Designing a nanobody against a DUF3168 protein

A lone phenylalanine lies among the strands of this site on a DUF3168 domain-containing protein from Actinomycetes, in a surface that also bears histidines, glutamates and arginines. All structures and binding effects here come from computation, not experiment.

Target sequence: MTDARESADHVSVHLTDCGHQDAGAVFGVLEAVFPEAGPPRSETSPGAPGAGPMIWCMTVDTRTRLGEGAAQPGRASLSGTVTADLFGAADPVRQVKEELERAFAAELRGHVSGEHEMELRLRLATRTGS

Starting nanobody: QVQLVESGGGLVQSGDSLRLSCTASGRISNFFFIGWYRQAPGKRRELVADITRLGLIDYADSVKGRFTISRDNTKDTVYLQMNSLKPEDTAVYYCNALDRSSDELYWGKGTQVTVSS

Numbering is sequential along each chain, not by an antibody scheme. Residues belong to the nanobody unless labelled as the target's.

At the start, F32 in CDR1 and T52 in CDR2 rest against that phenylalanine, target F87. CDR2 also lays L54 and L56 across target V112 and pairs R53 with target E117. CDR3 reaches target H14, R41 and E43, while the framework meets the loop around target P46.

1. True or false: would the L56W variant outperform the starting design in binding the target?

Result: False; it is predicted to do far worse. L56 lies against target G110, H111 and V112, but with tryptophan the nanobody cannot be placed reliably. The double ring is probably too bulky for this patch. The starting design stays.

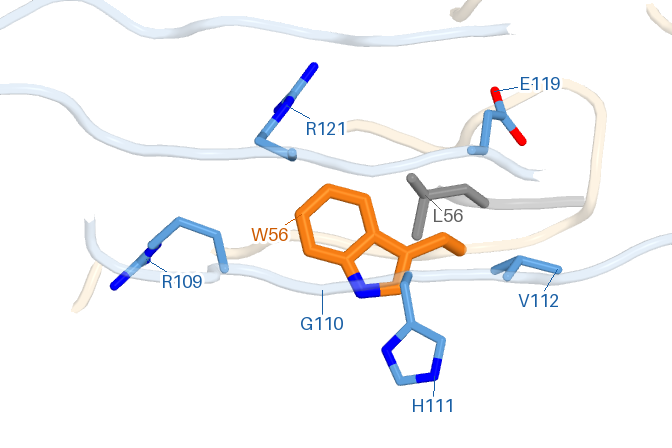
L56W beside target G110, H111 and V112, with the old side chain gray, the new one orange and target residues blue. The close-ups each come from a single predicted structure, whose polar contacts are dashed; only those that persist from model to model count as bonds in the text.

2. For binding, is D103T an upgrade or a downgrade?

Result: A predicted downgrade. D103 in CDR3 hydrogen-bonds through its backbone to target R41. Threonine also bonds to that arginine but is neutral, so the cost may be lost charge attraction. Aspartate stays.

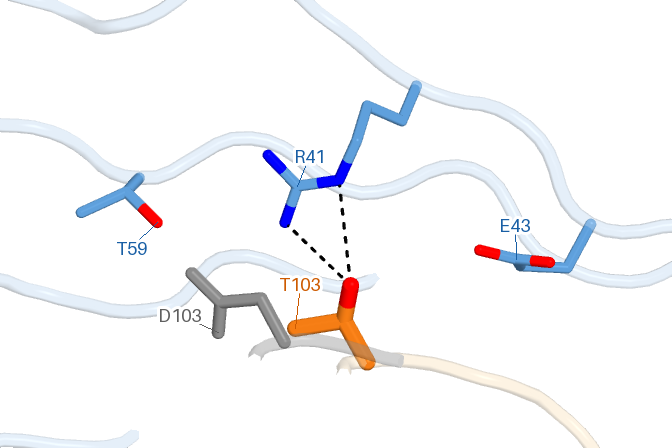
D103T with target R41, E43 and T59.

3. How would you describe the impact of S102T with D103E on binding?

Result: Positive, by prediction, and both carry forward. S102 has no stable contact, and T102 only grazes target R41. E103 keeps the backbone bond to that arginine and adds a hydrogen bond to target T59. Longer reach with the same charge plausibly helps, though neither change is tested alone.

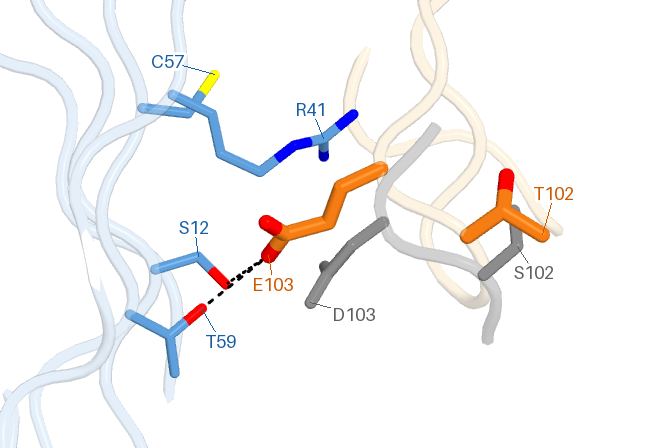
D103E and S102T near target R41, C57 and T59.

4. Do I57L and L98T confer improved recognition of the target?

Result: No, predicted recognition worsens, and both are dropped. Either residue at CDR2 position 57 just brushes target R121, and T98 in CDR3 meets target H14 as leucine does. F33 and L105 even gain contacts, so the contacts do not explain the decline.

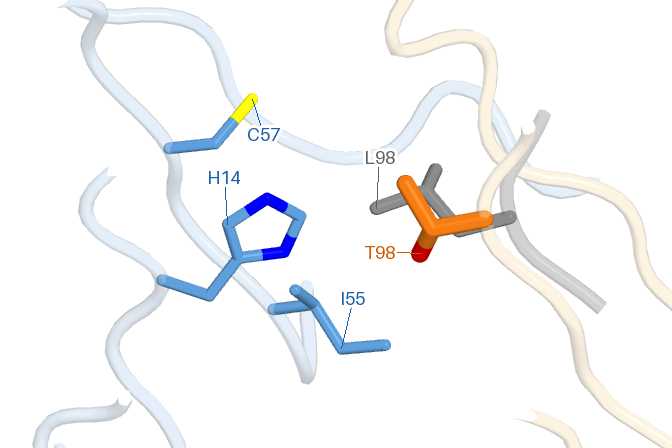
L98T with target H14, I55 and C57.

5. Does E103Y raise, lower or preserve binding?

Result: It lowers predicted binding sharply. Tyrosine leans on target R41 and C57 and hydrogen-bonds to target S12, replacing glutamate's bonds to target R41 and T59. As with threonine, removing the acid beside an arginine seems costly, whatever else is gained. E103 stays.

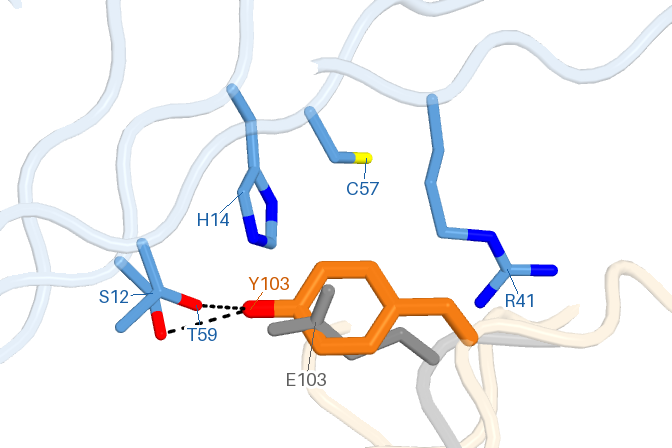
E103Y among target S12, R41, C57 and T59.

6. Tighter or looser binding after F32V, L56N and L105W?

Result: Far looser, as modelled, with no dependable placement. Three hydrophobic contacts are altered together: F32 on target S12, H14 and F87, L56 on target G110 and H111, and CDR3's L105 on target E43. Shrinking the first, making the second polar or enlarging the third could each be responsible. None is kept.

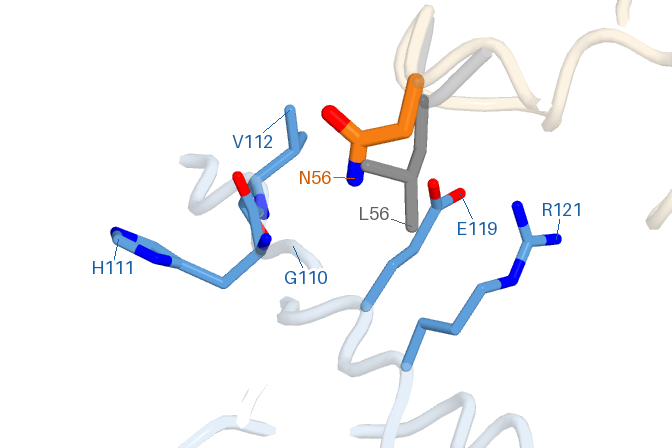
L56N, laid onto the earlier design's pose, near target G110, H111 and V112.

7. True or false: would F33L, L54K and E103S together outperform the best design so far?

Result: False; predicted binding is much weaker, and no trustworthy pose emerges. Beforehand, F33 touches target I55, L54 fits against target V112, E117 and E119, and E103 bonds to target R41 and T59. Lysine might seem suited to those glutamates, yet it may spoil leucine's nonpolar fit. The blame cannot be divided, and all are dropped.

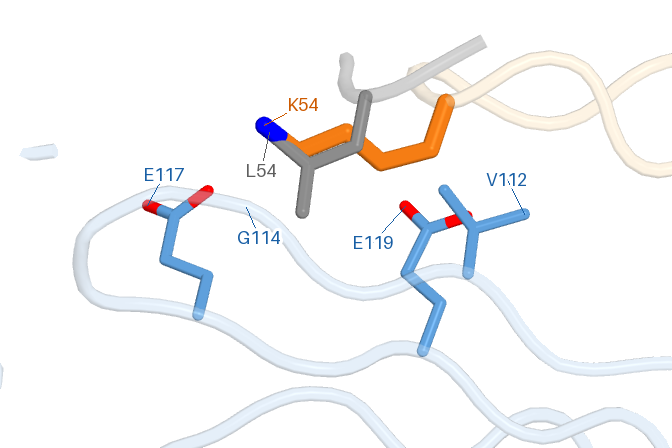
L54K with target V112, E117 and E119.

8. For binding, is E104R an upgrade or a downgrade?

Result: A computed upgrade. E104 in CDR3 skims target E43, acid beside acid, whereas arginine forms a salt bridge with it. Turning repulsion into attraction is the likely benefit. Elsewhere, L105 gains contact with target M54, and D50 loses its bridge to target R121. R104 carries forward.

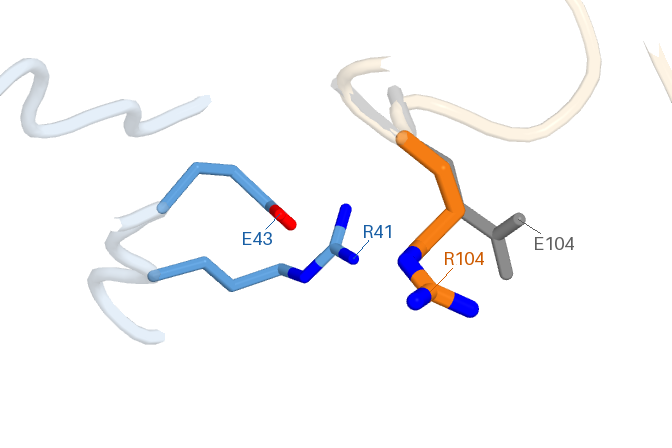
E104R beside target R41 and E43.

9. How would you describe the impact of L56W with T102, E103 and R104 in place?

Result: Strongly negative, by prediction. Leucine touches target G110, H111, V112, E119 and R121, while tryptophan retains only target G110 and V112, again suggesting a poor fit. A new salt bridge from R100 to target E6 does not compensate. L56 stays.

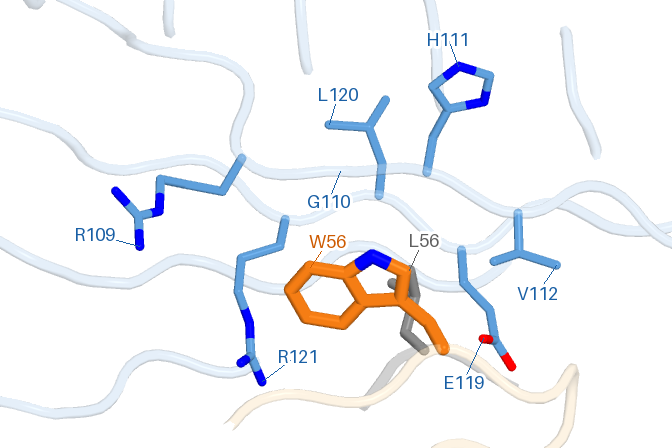
L56W with target G110, V112, E119 and R121.

10. Do F33L and L98Y confer improved recognition?

Result: No, modelled recognition worsens greatly. Position 33 trades target I55 for target H14, and Y98 adds target C57 to leucine's contact with that histidine. The nanobody shifts, parting F32 from target S12 and T52 from target F87. Reshaping both side chains may unseat the surrounding interface. Neither is kept.

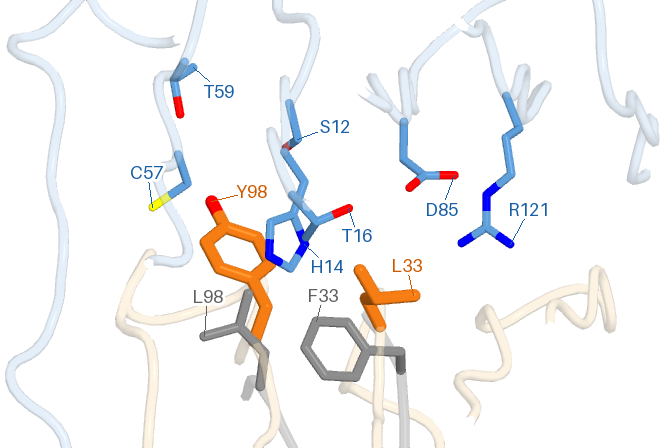
L98Y and F33L near target S12, H14 and C57.

11. Does L56I raise, lower or preserve binding?

Result: It roughly preserves predicted binding. Isoleucine keeps leucine's contacts and adds target L120. This patch appears to accept an aliphatic side chain of the same size despite different branching. With no clear gain, L56 stays.

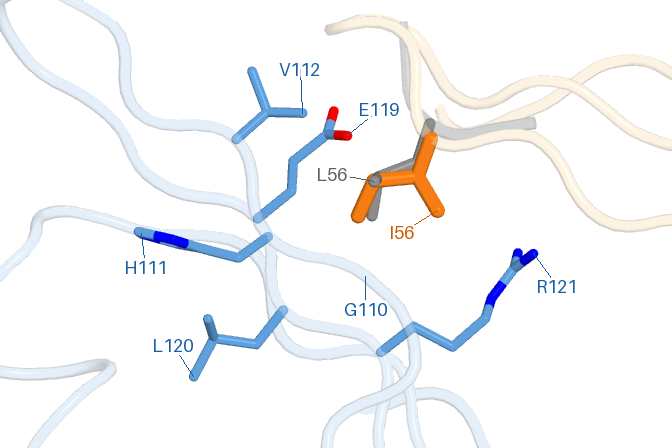
L56I with target H111, V112, L120 and R121.

12. Tighter or looser binding after R100Y and E103D?

Result: Much looser, as computed. Either residue at CDR3 position 100 hardly reaches target E117, and either acid at 103 forms a salt bridge with target R41, so local contacts explain little. Elsewhere, R45, L54 and L105 lose their contacts with target P46, M118 and M54, respectively, suggesting a wider loosening. Both changes are dropped.

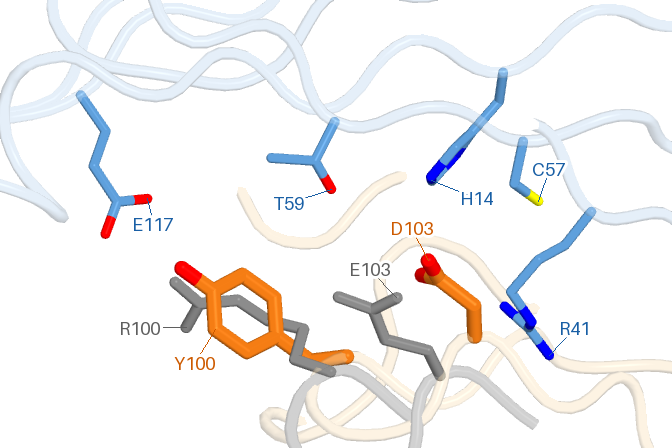
E103D and R100Y with target R41, T59 and E117.

13. True or false: would R53K with T102Y outperform the best design so far?

Result: False; it is expected to bind far worse. Lysine gives up arginine's salt bridge to target E117, instead touching target F87 and bonding through its backbone to target E119. Y102 loses threonine's faint contact with target R41. New salt bridges form elsewhere, but Y37, R45 and T52 lose packing. Charge alone may not replace arginine's shape, though Y102 could share the blame. Neither is kept.

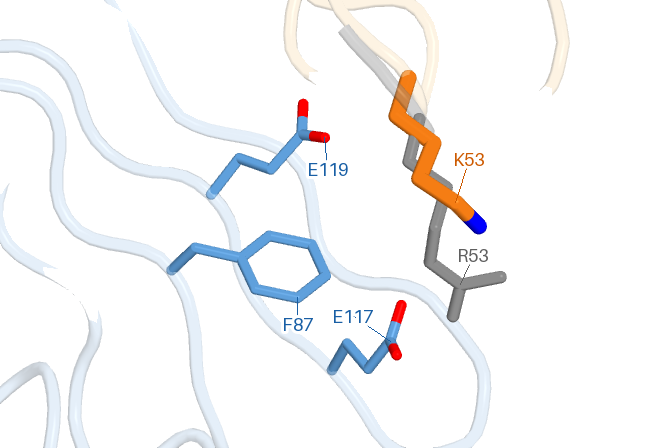
R53K beside target F87, E117 and E119.

14. For binding, is L98Y alone an upgrade or a downgrade?

Result: A predicted downgrade. Tyrosine keeps leucine's contact with target H14, reaches target C57 and hydrogen-bonds to target R41, but R45 comes away from target P46. Accommodating the ring may cost more than its contacts return. L98 stays.

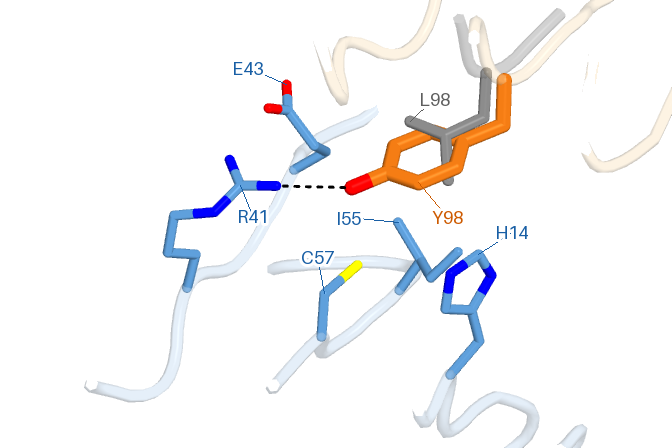
L98Y with target H14, R41 and C57.

15. How would you describe the impact of I28L, D50S and D99L on binding?

Result: Positive, as modelled, and all carry forward. Positions 28 in CDR1 and 99 in CDR3 make no lasting target contact before or after, and S50 in CDR2 loses aspartate's marginal touch on target R121. Elsewhere, R44 and R45 settle against target A48 and G47, and E103 hydrogen-bonds to target H14. The benefit looks indirect, perhaps through loop shape, and cannot be assigned to one change.

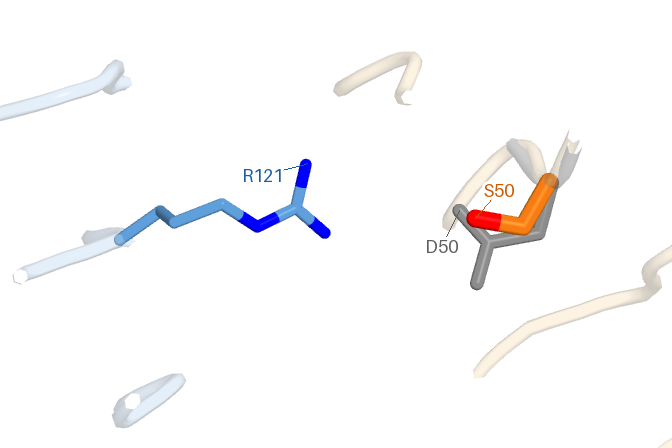
D50S near target R121.

16. Do F32S, F33R and L54T confer improved recognition?

Result: No, predicted recognition is far worse. S32 loses the ring's packing on target S12, H14 and F87. R33 leaves target I55 for target H14 and a salt bridge with target D85, but sits near the positive target R121. T54 keeps target V112 and E119 while losing target E117 and M118. Lost hydrophobic packing and charge repulsion probably both contribute. None is kept.

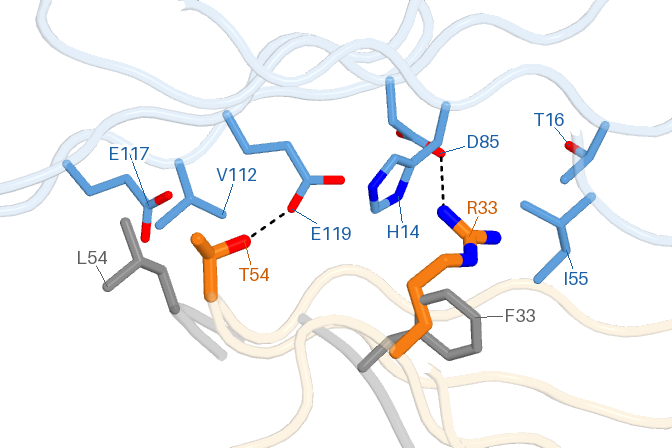
L54T and F33R with target H14, D85, V112 and E119.

The best design overall is design 15, which carries I28L, D50S, D99L, S102T, D103E and E104R. It is predicted to bind far better than the start, and its interface is modelled with confidence.

Final nanobody: QVQLVESGGGLVQSGDSLRLSCTASGRLSNFFFIGWYRQAPGKRRELVASITRLGLIDYADSVKGRFTISRDNTKDTVYLQMNSLKPEDTAVYYCNALLRSTERLYWGKGTQVTVSS

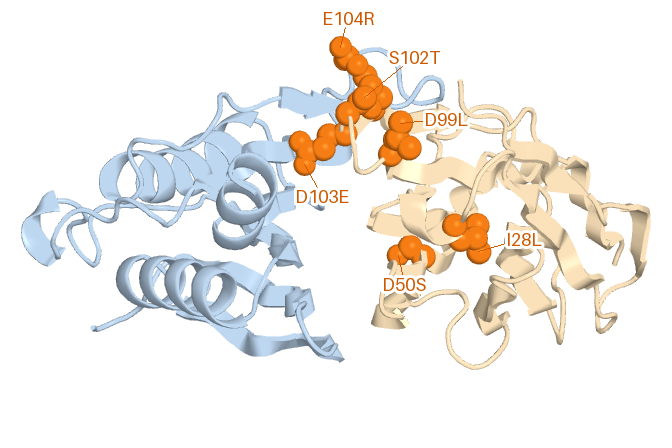
The whole final complex, with the target pale blue, the nanobody pale orange and side chains that differ from the start as orange spheres.

The predictions favor keeping the hydrophobic contacts on the target's strands: F32 on target S12, H14 and F87, F33 on target I55, and L54 by target V112 and E119, with R53 bridging to target E117. The evidence for these comes only from combined changes. Position 56 suits leucine or isoleucine, and leucine fares best at 98. Framework residues Y37, Q39, R44, R45 and W107 hold target M54 and the loop from target S45 to A48.

In CDR3, the predictions favor glutamate at 103, near target R41, and arginine over glutamate at 104. The bridge from R104 to target E43 is absent from the final model, where R104 lies near the like-charged target R41, so that pairing is tentative. They disfavor tryptophan at 56, tyrosine at 98, uncharged residues at 103, and designs that strip the CDR1 rings at 32 and 33, even when new hydrogen bonds or salt bridges appear in exchange.